# Substitutions in a minibinder against a Sphingobacterium CinA domain

The starting design is a 77-residue minibinder that lays a strand alongside a strand of its target, a CinA C-terminal domain-containing protein from Sphingobacterium, and rests a helix on either side of that pairing.

Target sequence: MEKQINEQILRHCGKLLVSNDLKLSCVESMSSGFLSAVIAMEVNSGDYYLGSVVCYDNIVKEKLLGVSTSKINKYCAESAVVTLRILDGLSKLMPQKSVYVSVTGLAYETDNPKQRRPIGTVYYAFALGDEKVIFKKKFSGTAAEIILATCNSLLSDLRQWLGALAEVRTKE

Starting design: SKKEKKLRKRIKKMIKDAEKRIKKYEKSGDKGEKGEIFIFADSDDLDEDDKEIQKLNKKLSKRSAKIALSFLKFLLK

Predicted complex (target, then binder):
Amino acid sequence: MEKQINEQILRHCGKLLVSNDLKLSCVESMSSGFLSAVIAMEVNSGDYYLGSVVCYDNIVKEKLLGVSTSKINKYCAESAVVTLRILDGLSKLMPQKSVYVSVTGLAYETDNPKQRRPIGTVYYAFALGDEKVIFKKKFSGTAAEIILATCNSLLSDLRQWLGALAEVRTKE
Amino acid sequence: SKKEKKLRKRIKKMIKDAEKRIKKYEKSGDKGEKGEIFIFADSDDLDEDDKEIQKLNKKLSKRSAKIALSFLKFLLK
Repeated sequence: MEKQINEQILRHCGKLLVSNDLKLSCVESMSSGFLSAVIAMEVNSGDYYLGSVVCYDNIVKEKLLGVSTSKINKYCAESAVVTLRILDGLSKLMPQKSVYVSVTGLAYETDNPKQRRPIGTVYYAFALGDEKVIFKKKFSGTAAEIILATCNSLLSDLRQWLGALAEVRTKE
Repeated sequence: SKKEKKLRKRIKKMIKDAEKRIKKYEKSGDKGEKGEIFIFADSDDLDEDDKEIQKLNKKLSKRSAKIALSFLKFLLK
């Protein structure tokens, strides 16, 4: 498991975004602004990075991003469904030409009796227009280690997905 | 590793499925459904909620299938 952020992967994501005239917007639950801080440390991230919403508590998912209480109760906050719903909520809140990123996960044990997934379960999703992809990952370690691994894994998958988007757009 | 071999086998199957879907659309002219989602997981521990979303891979649009194919082929390098 990596012990630090892979700055080269982040730089590559930024180059792909800028060269394709795309912005980047994020919504974070578990990572609680850590992903956003990592992106902001990249030199010239202002060329593509619009900003982020932190929706740590479910009330933010409900009130700001329009995720129904029933969906959260049925699937848990740390789920594919909720990860996609906060992604859709972000895109409606910030309807600019942007790649959208969402992340949920369980970095430590909670008292939630409806918790259905083991610690280290993480979901993240990307969208551009009608194109969406979602990932499910499992990491181990402390909460800090899980959050760090999540960010590195997310950035690596984002780089590849942006490359795939660019390749297909060029051939159209 | 055994985990890596399982992952590569799943990726190869997803590639085959994407190629088949693209070929079908090219013959029919159909573009598929909007808003279909490609799901990817590193492991085989998908729960029932995950599997419901995974079924959407069967309905990927032509464009979404091309993007998925490009992504998956890179993962095999």

Binder Phe38 and Phe40 form backbone hydrogen bonds with target Lys132, Ile134 and Lys136. The binder's second helix brings acidic residues to target Arg116, Arg117 and Lys136, while its third lies along the target helix bearing Trp161 and Val168.

All structures and binding outcomes described here are computed predictions, not measurements. Each variant is built on, and compared with, the best design so far, called the reference.

## I37V, I39L and K77Q

Taken together, I37V, I39L and K77Q are a predicted gain for binding. In the loop before the binder's strand, Val37 keeps isoleucine's contacts with target Leu84 and Lys132 and adds Val133 and Ile134. Binder Leu39 still rests on target Ile134, and position 77 remains without a lasting contact. The smaller valine may seat the loop more closely, although its effect is not isolated. This variant becomes the reference.

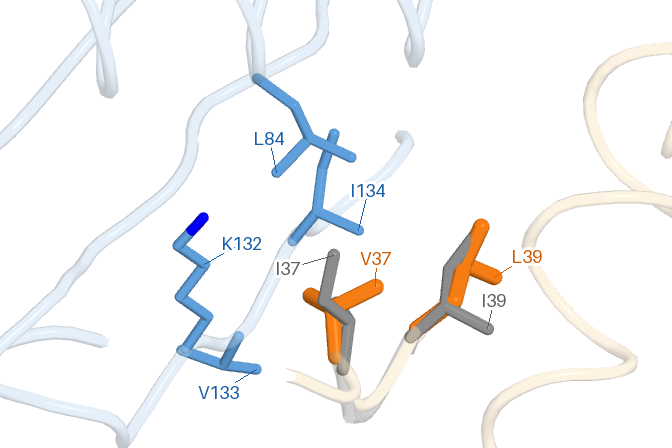
I37V and I39L with target Leu84, Lys132, Val133 and Ile134, showing old side chains in gray, new ones in orange and target residues in blue. Here and below, any dashes link polar atoms that lie close in one sampled model; a bond that most other predictions lack is treated as absent in the text.

## D42S and D49E

With D42S and D49E swapped in, the design is expected to bind much like the reference. Binder Ser42, just past the strand, gives up a salt bridge to target Lys137 but gains a backbone hydrogen bond with Lys136, perhaps an even trade. Binder Glu49 preserves aspartate's salt bridges to target Arg116 and Arg117. Neither substitution is kept.

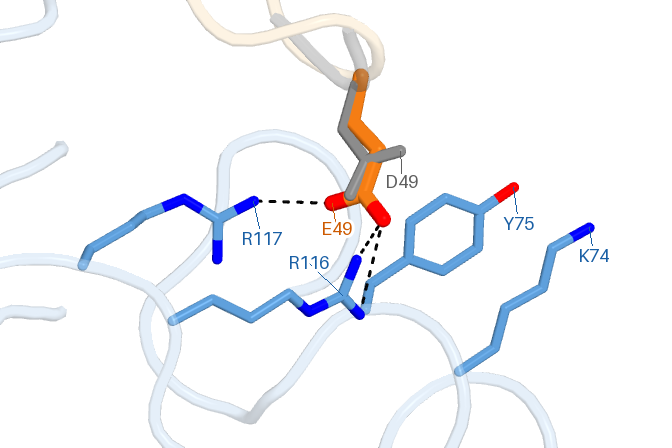
D49E with target Lys74, Tyr75, Arg116 and Arg117.

## D45Q and F71I

Modelling D45Q and F71I suggests poorer binding. Loop position 45 keeps the hydrogen bond from its backbone to target Lys136. In the third helix, however, Phe71 spans target Phe135, Asp157, Gln160 and Trp161, whereas isoleucine reaches only Trp161. Losing the broad aromatic ring is the likelier cause, and the reference stands.

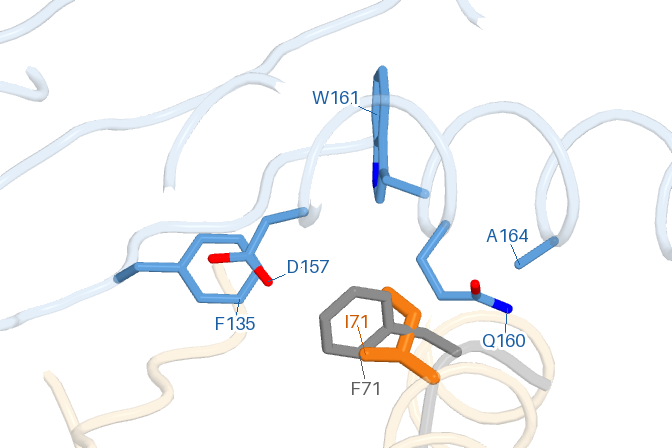
F71I with target Phe135, Asp157, Gln160, Trp161 and Ala164.

## L39K and D42N

The L39K, D42N variant behaves in the predictions as a severely compromised binder. Its Lys39 still touches target Ile134, but sets a charge against a hydrophobic side chain. Its Asn42 loses the salt bridge to target Lys137 and only grazes that residue. Since the earlier serine variant lost the same bridge without evident cost, that loss alone seems insufficient to explain the drop. Both substitutions are discarded.

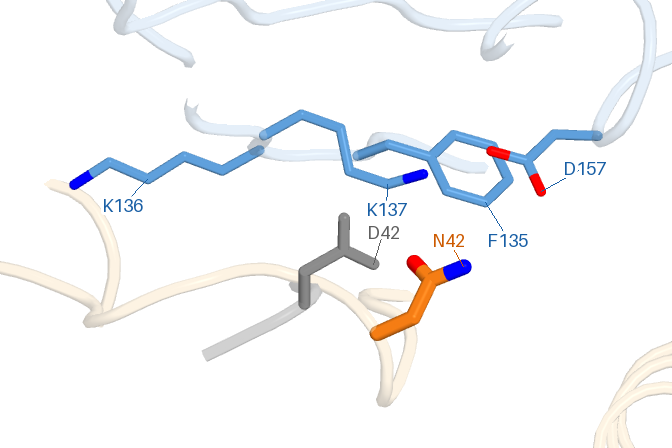
D42N with target Phe135, Lys136, Lys137 and Asp157.

## D49T, D50E and L75I

The design carrying D49T, D50E and L75I is predicted to associate more readily than the reference. In its second helix, Thr49 stays on target Tyr75 but forfeits the bridges to Arg116 and Arg117. Binder Glu50, one methylene longer than aspartate, picks up target Arg117 while retaining Tyr123 and Lys136. In the third helix, Ile75 settles against target Gln160, which leucine only brushed. The glutamate's reach plausibly contributes, and all three are carried forward.

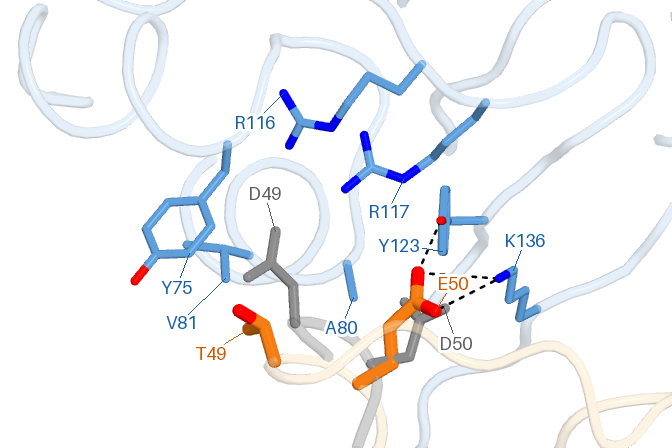
D50E and D49T with target Tyr75, Ala80, Val81, Arg116, Arg117, Tyr123 and Lys136.

## G35H, V37W and D42E

The combination of G35H, V37W and D42E impairs modelled binding. Binder His35 finds no stable partner, and the bulky Trp37 gains target Leu84 but loses Val133. Binder Glu42 forms a salt bridge with target Lys137, yet lacks aspartate's hydrogen bonds to the backbone of Lys136 and Lys138. Larger residues may fit poorly at the ends of the strand, and none is retained.

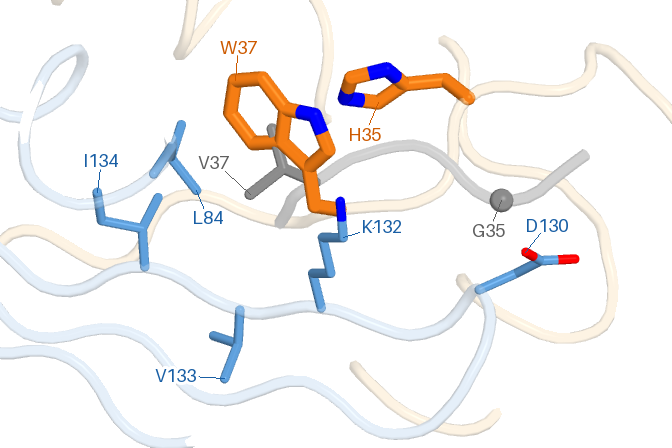
V37W and G35H with target Leu84, Asp130, Lys132, Val133 and Ile134.

## I67A and F74E

On the computed evidence, I67A with F74E is a loss for binding. Both sit in the binder's third helix. Ile67 lies against target Glu131, Leu165 and Val168, a patch that alanine scarcely reaches. Phe74 covers target Gln160, Gly163 and Ala164, whereas glutamate keeps only Gln160. Both probably remove useful hydrophobic packing, and the reference is unchanged.

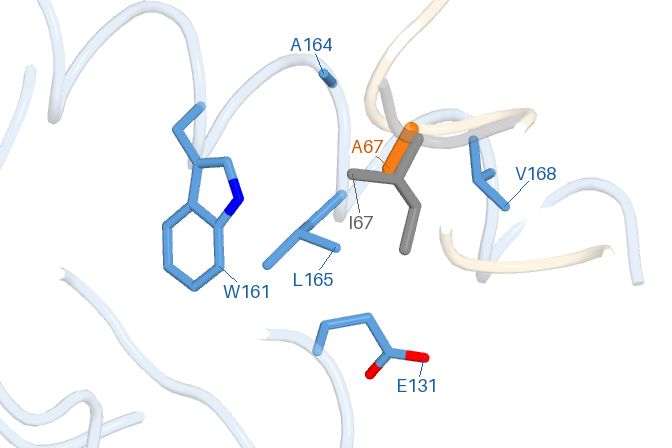
I67A with target Glu131, Trp161, Ala164, Leu165 and Val168.

## E36V and D47G

Introducing E36V and D47G yields a weaker predicted binder. Loop position 36 is marginal to the interface with either residue. Binder Gly47 abolishes aspartate's salt bridge to target Arg117 and may loosen the loop leading into the second helix, making it the more plausible cause. Neither is adopted.

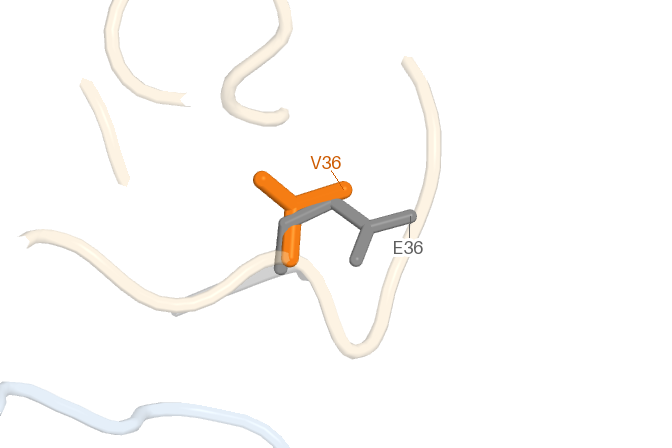
E36V, with no target residue near enough to be drawn.

## F38L and R63H

The calculations for F38L and R63H suggest much poorer binding. Binder Leu38 preserves the strand pairing and the contact with target Val133. In the third helix, Arg63 forms salt bridges with target Glu131 and Glu172; the shorter, largely neutral histidine still contacts both but bridges neither. Lost charge pairing may contribute, though the contacts do not fully explain so large a drop. The pair is set aside.

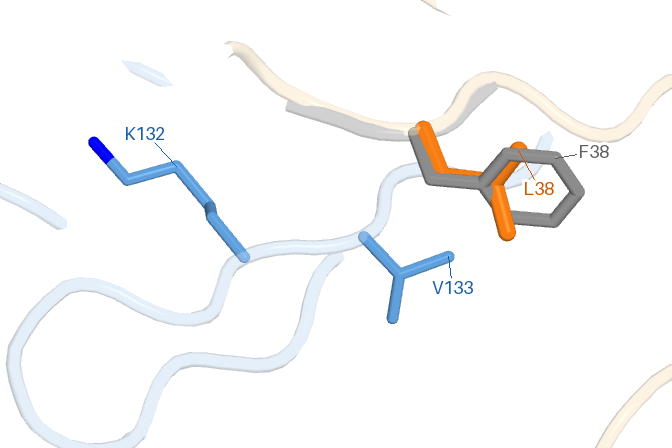
F38L with target Lys132 and Val133.

## D42A and E50Y

The D42A, E50Y variant emerges as a far weaker predicted binder, with no reliable placement on the target. The substitutions remove the carboxylates of binder Asp42, beside target Lys137 and Lys138, and binder Glu50, which engages target Arg117, Tyr123 and Lys136. Neither alanine nor tyrosine can complement this basic surface in charge, but new contacts cannot be assessed. The reference stays.

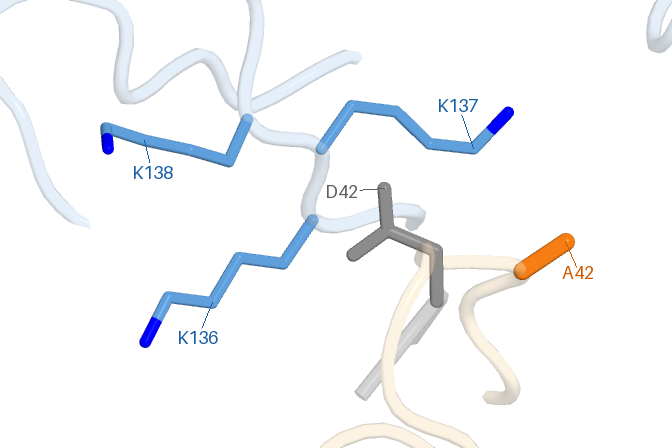
D42A with target Lys136, Lys137 and Lys138.

## R21L and D45E

With R21L and D45E, the binder is expected to engage the target more readily. Position 21, in the first helix, has no persistent target contact before or after, and the backbone of Glu45 still bonds to target Lys136. Elsewhere, binder Val37 regains target Leu84. These contacts say little about why the design improves, but it becomes the reference.

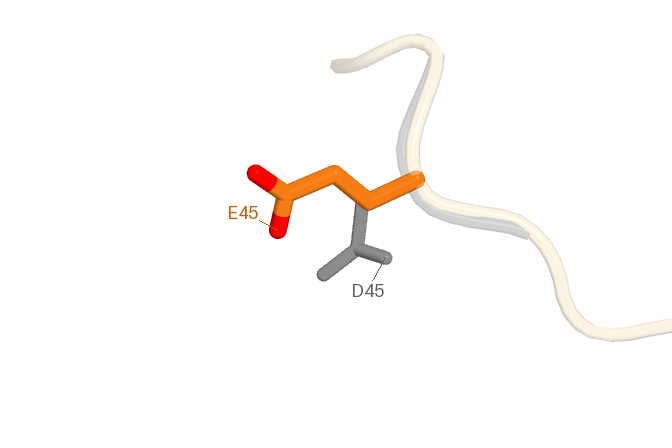
D45E, with no target residue within drawing range.

## E45L and E50A

Pairing E45L with E50A sharply reduces predicted binding. Binder Leu45 leans on target Lys136 but loses the hydrogen bond to it. Binder Ala50 abandons all of glutamate's interactions with target Arg117, Tyr123 and Lys136. Stripping this polar network probably accounts for much of the decline, and both are rejected.

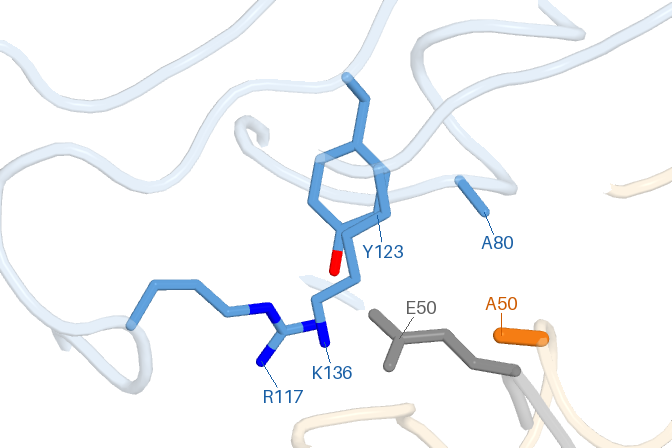
E50A with target Ala80, Arg117, Tyr123 and Lys136.

## F38K, F40N and E50R

F38K, F40N and E50R amount to a large predicted loss, and the bound arrangement becomes uncertain. The binder's strand gives up the phenylalanines that lie on target Val133, Phe135 and Lys137, while position 50 turns positive where it faced target Arg117 and Lys136. Lost packing and charge repulsion could each be responsible. None is carried forward.

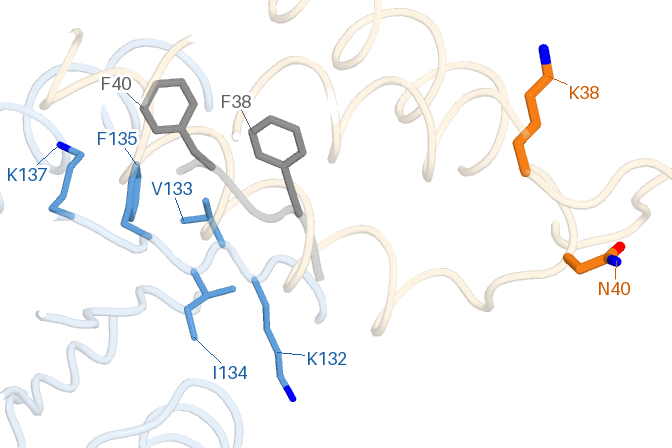
F40N and F38K, laid onto the earlier design's pose, with target Lys132, Val133, Ile134, Phe135 and Lys137.

## G35I and E45K

Substituting G35I and E45K leaves a binder modelled as weaker. Its Ile35 makes no sustained contact, and the surrounding loop loses packing on target Asp130, Leu84 and Val133, perhaps because it needs glycine's flexibility. Binder Lys45 keeps its backbone's bond to target Lys136 but brings a like charge near it. The reference is retained.

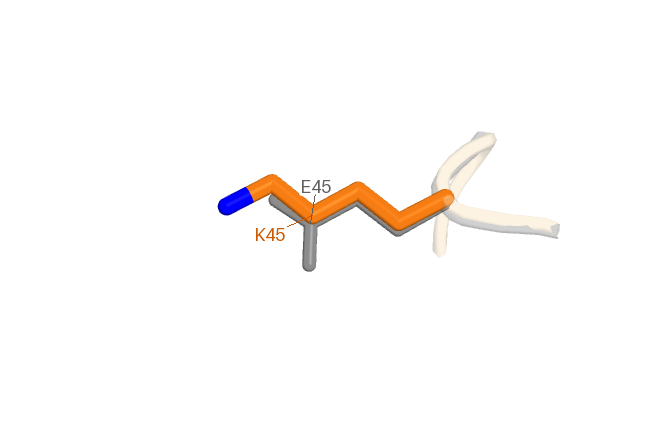
E45K, with no target residue close enough to appear.

## E50D and R63A

Evaluating E50D and R63A points to poorer predicted binding. Binder Asp50 holds target Tyr123 and Lys136 but falls short of Arg117, and binder Ala63 loses the salt bridges to target Glu131 and Glu172. Either loss could matter, and neither substitution is kept. The milder decline hints that F38L shared in the large drop seen with R63H.

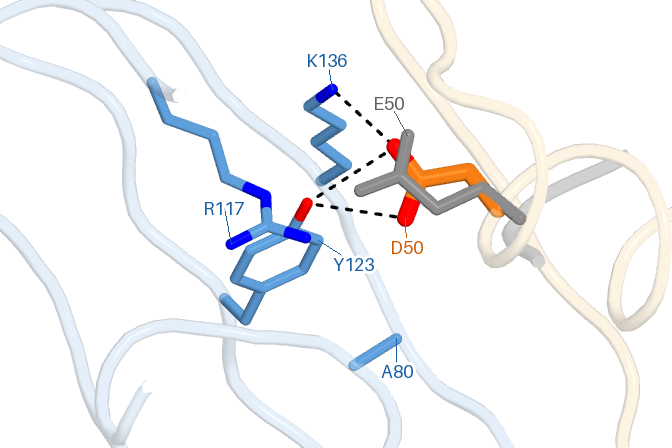
E50D with target Ala80, Arg117, Tyr123 and Lys136.

## The final design and the target's preferences

The best design overall combines R21L, I37V, I39L, D45E, D49T, D50E, L75I and K77Q. Its interface is modelled with confidence, and it is predicted to bind far better than the starting design.

Final design: SKKEKKLRKRIKKMIKDAEKLIKKYEKSGDKGEKGEVFLFADSDELDETEKEIQKLNKKLSKRSAKIALSFLKFILQ

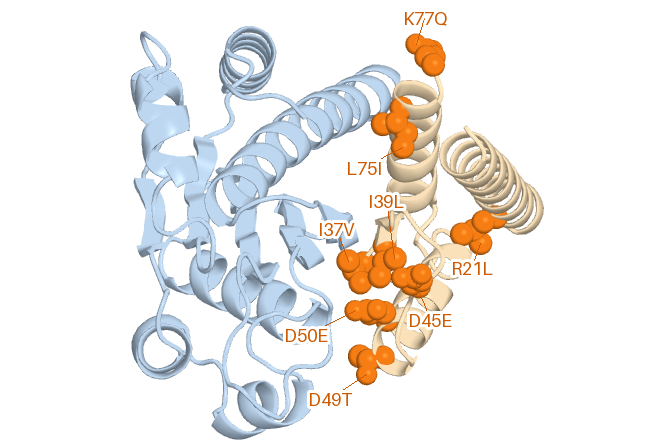
The final complex, with the target in pale blue, the binder in pale orange and side chains that differ from the start as orange spheres.

Because substitutions came in groups, preferences at single positions remain inferences. The predictions favor a binder strand paired with target Lys132 through Lys136, carrying phenylalanines at 38 and 40, a hydrophobic residue at 39 and a compact one at 37. The basic patch around target Arg117 and Lys136 suits acidic residues at binder positions 45, 47 and especially 50, where glutamate reaches both. Aspartate serves at 42, while 49 needs no charge. Along the third helix, the predictions favor Ile67, Phe71 and Phe74 for packing, with Arg63 facing target Glu131 and Glu172. They disfavor replacing Gly35 with a bulky residue, putting positive charge near the basic patch, and shrinking the hydrophobic side chains that meet the target helix.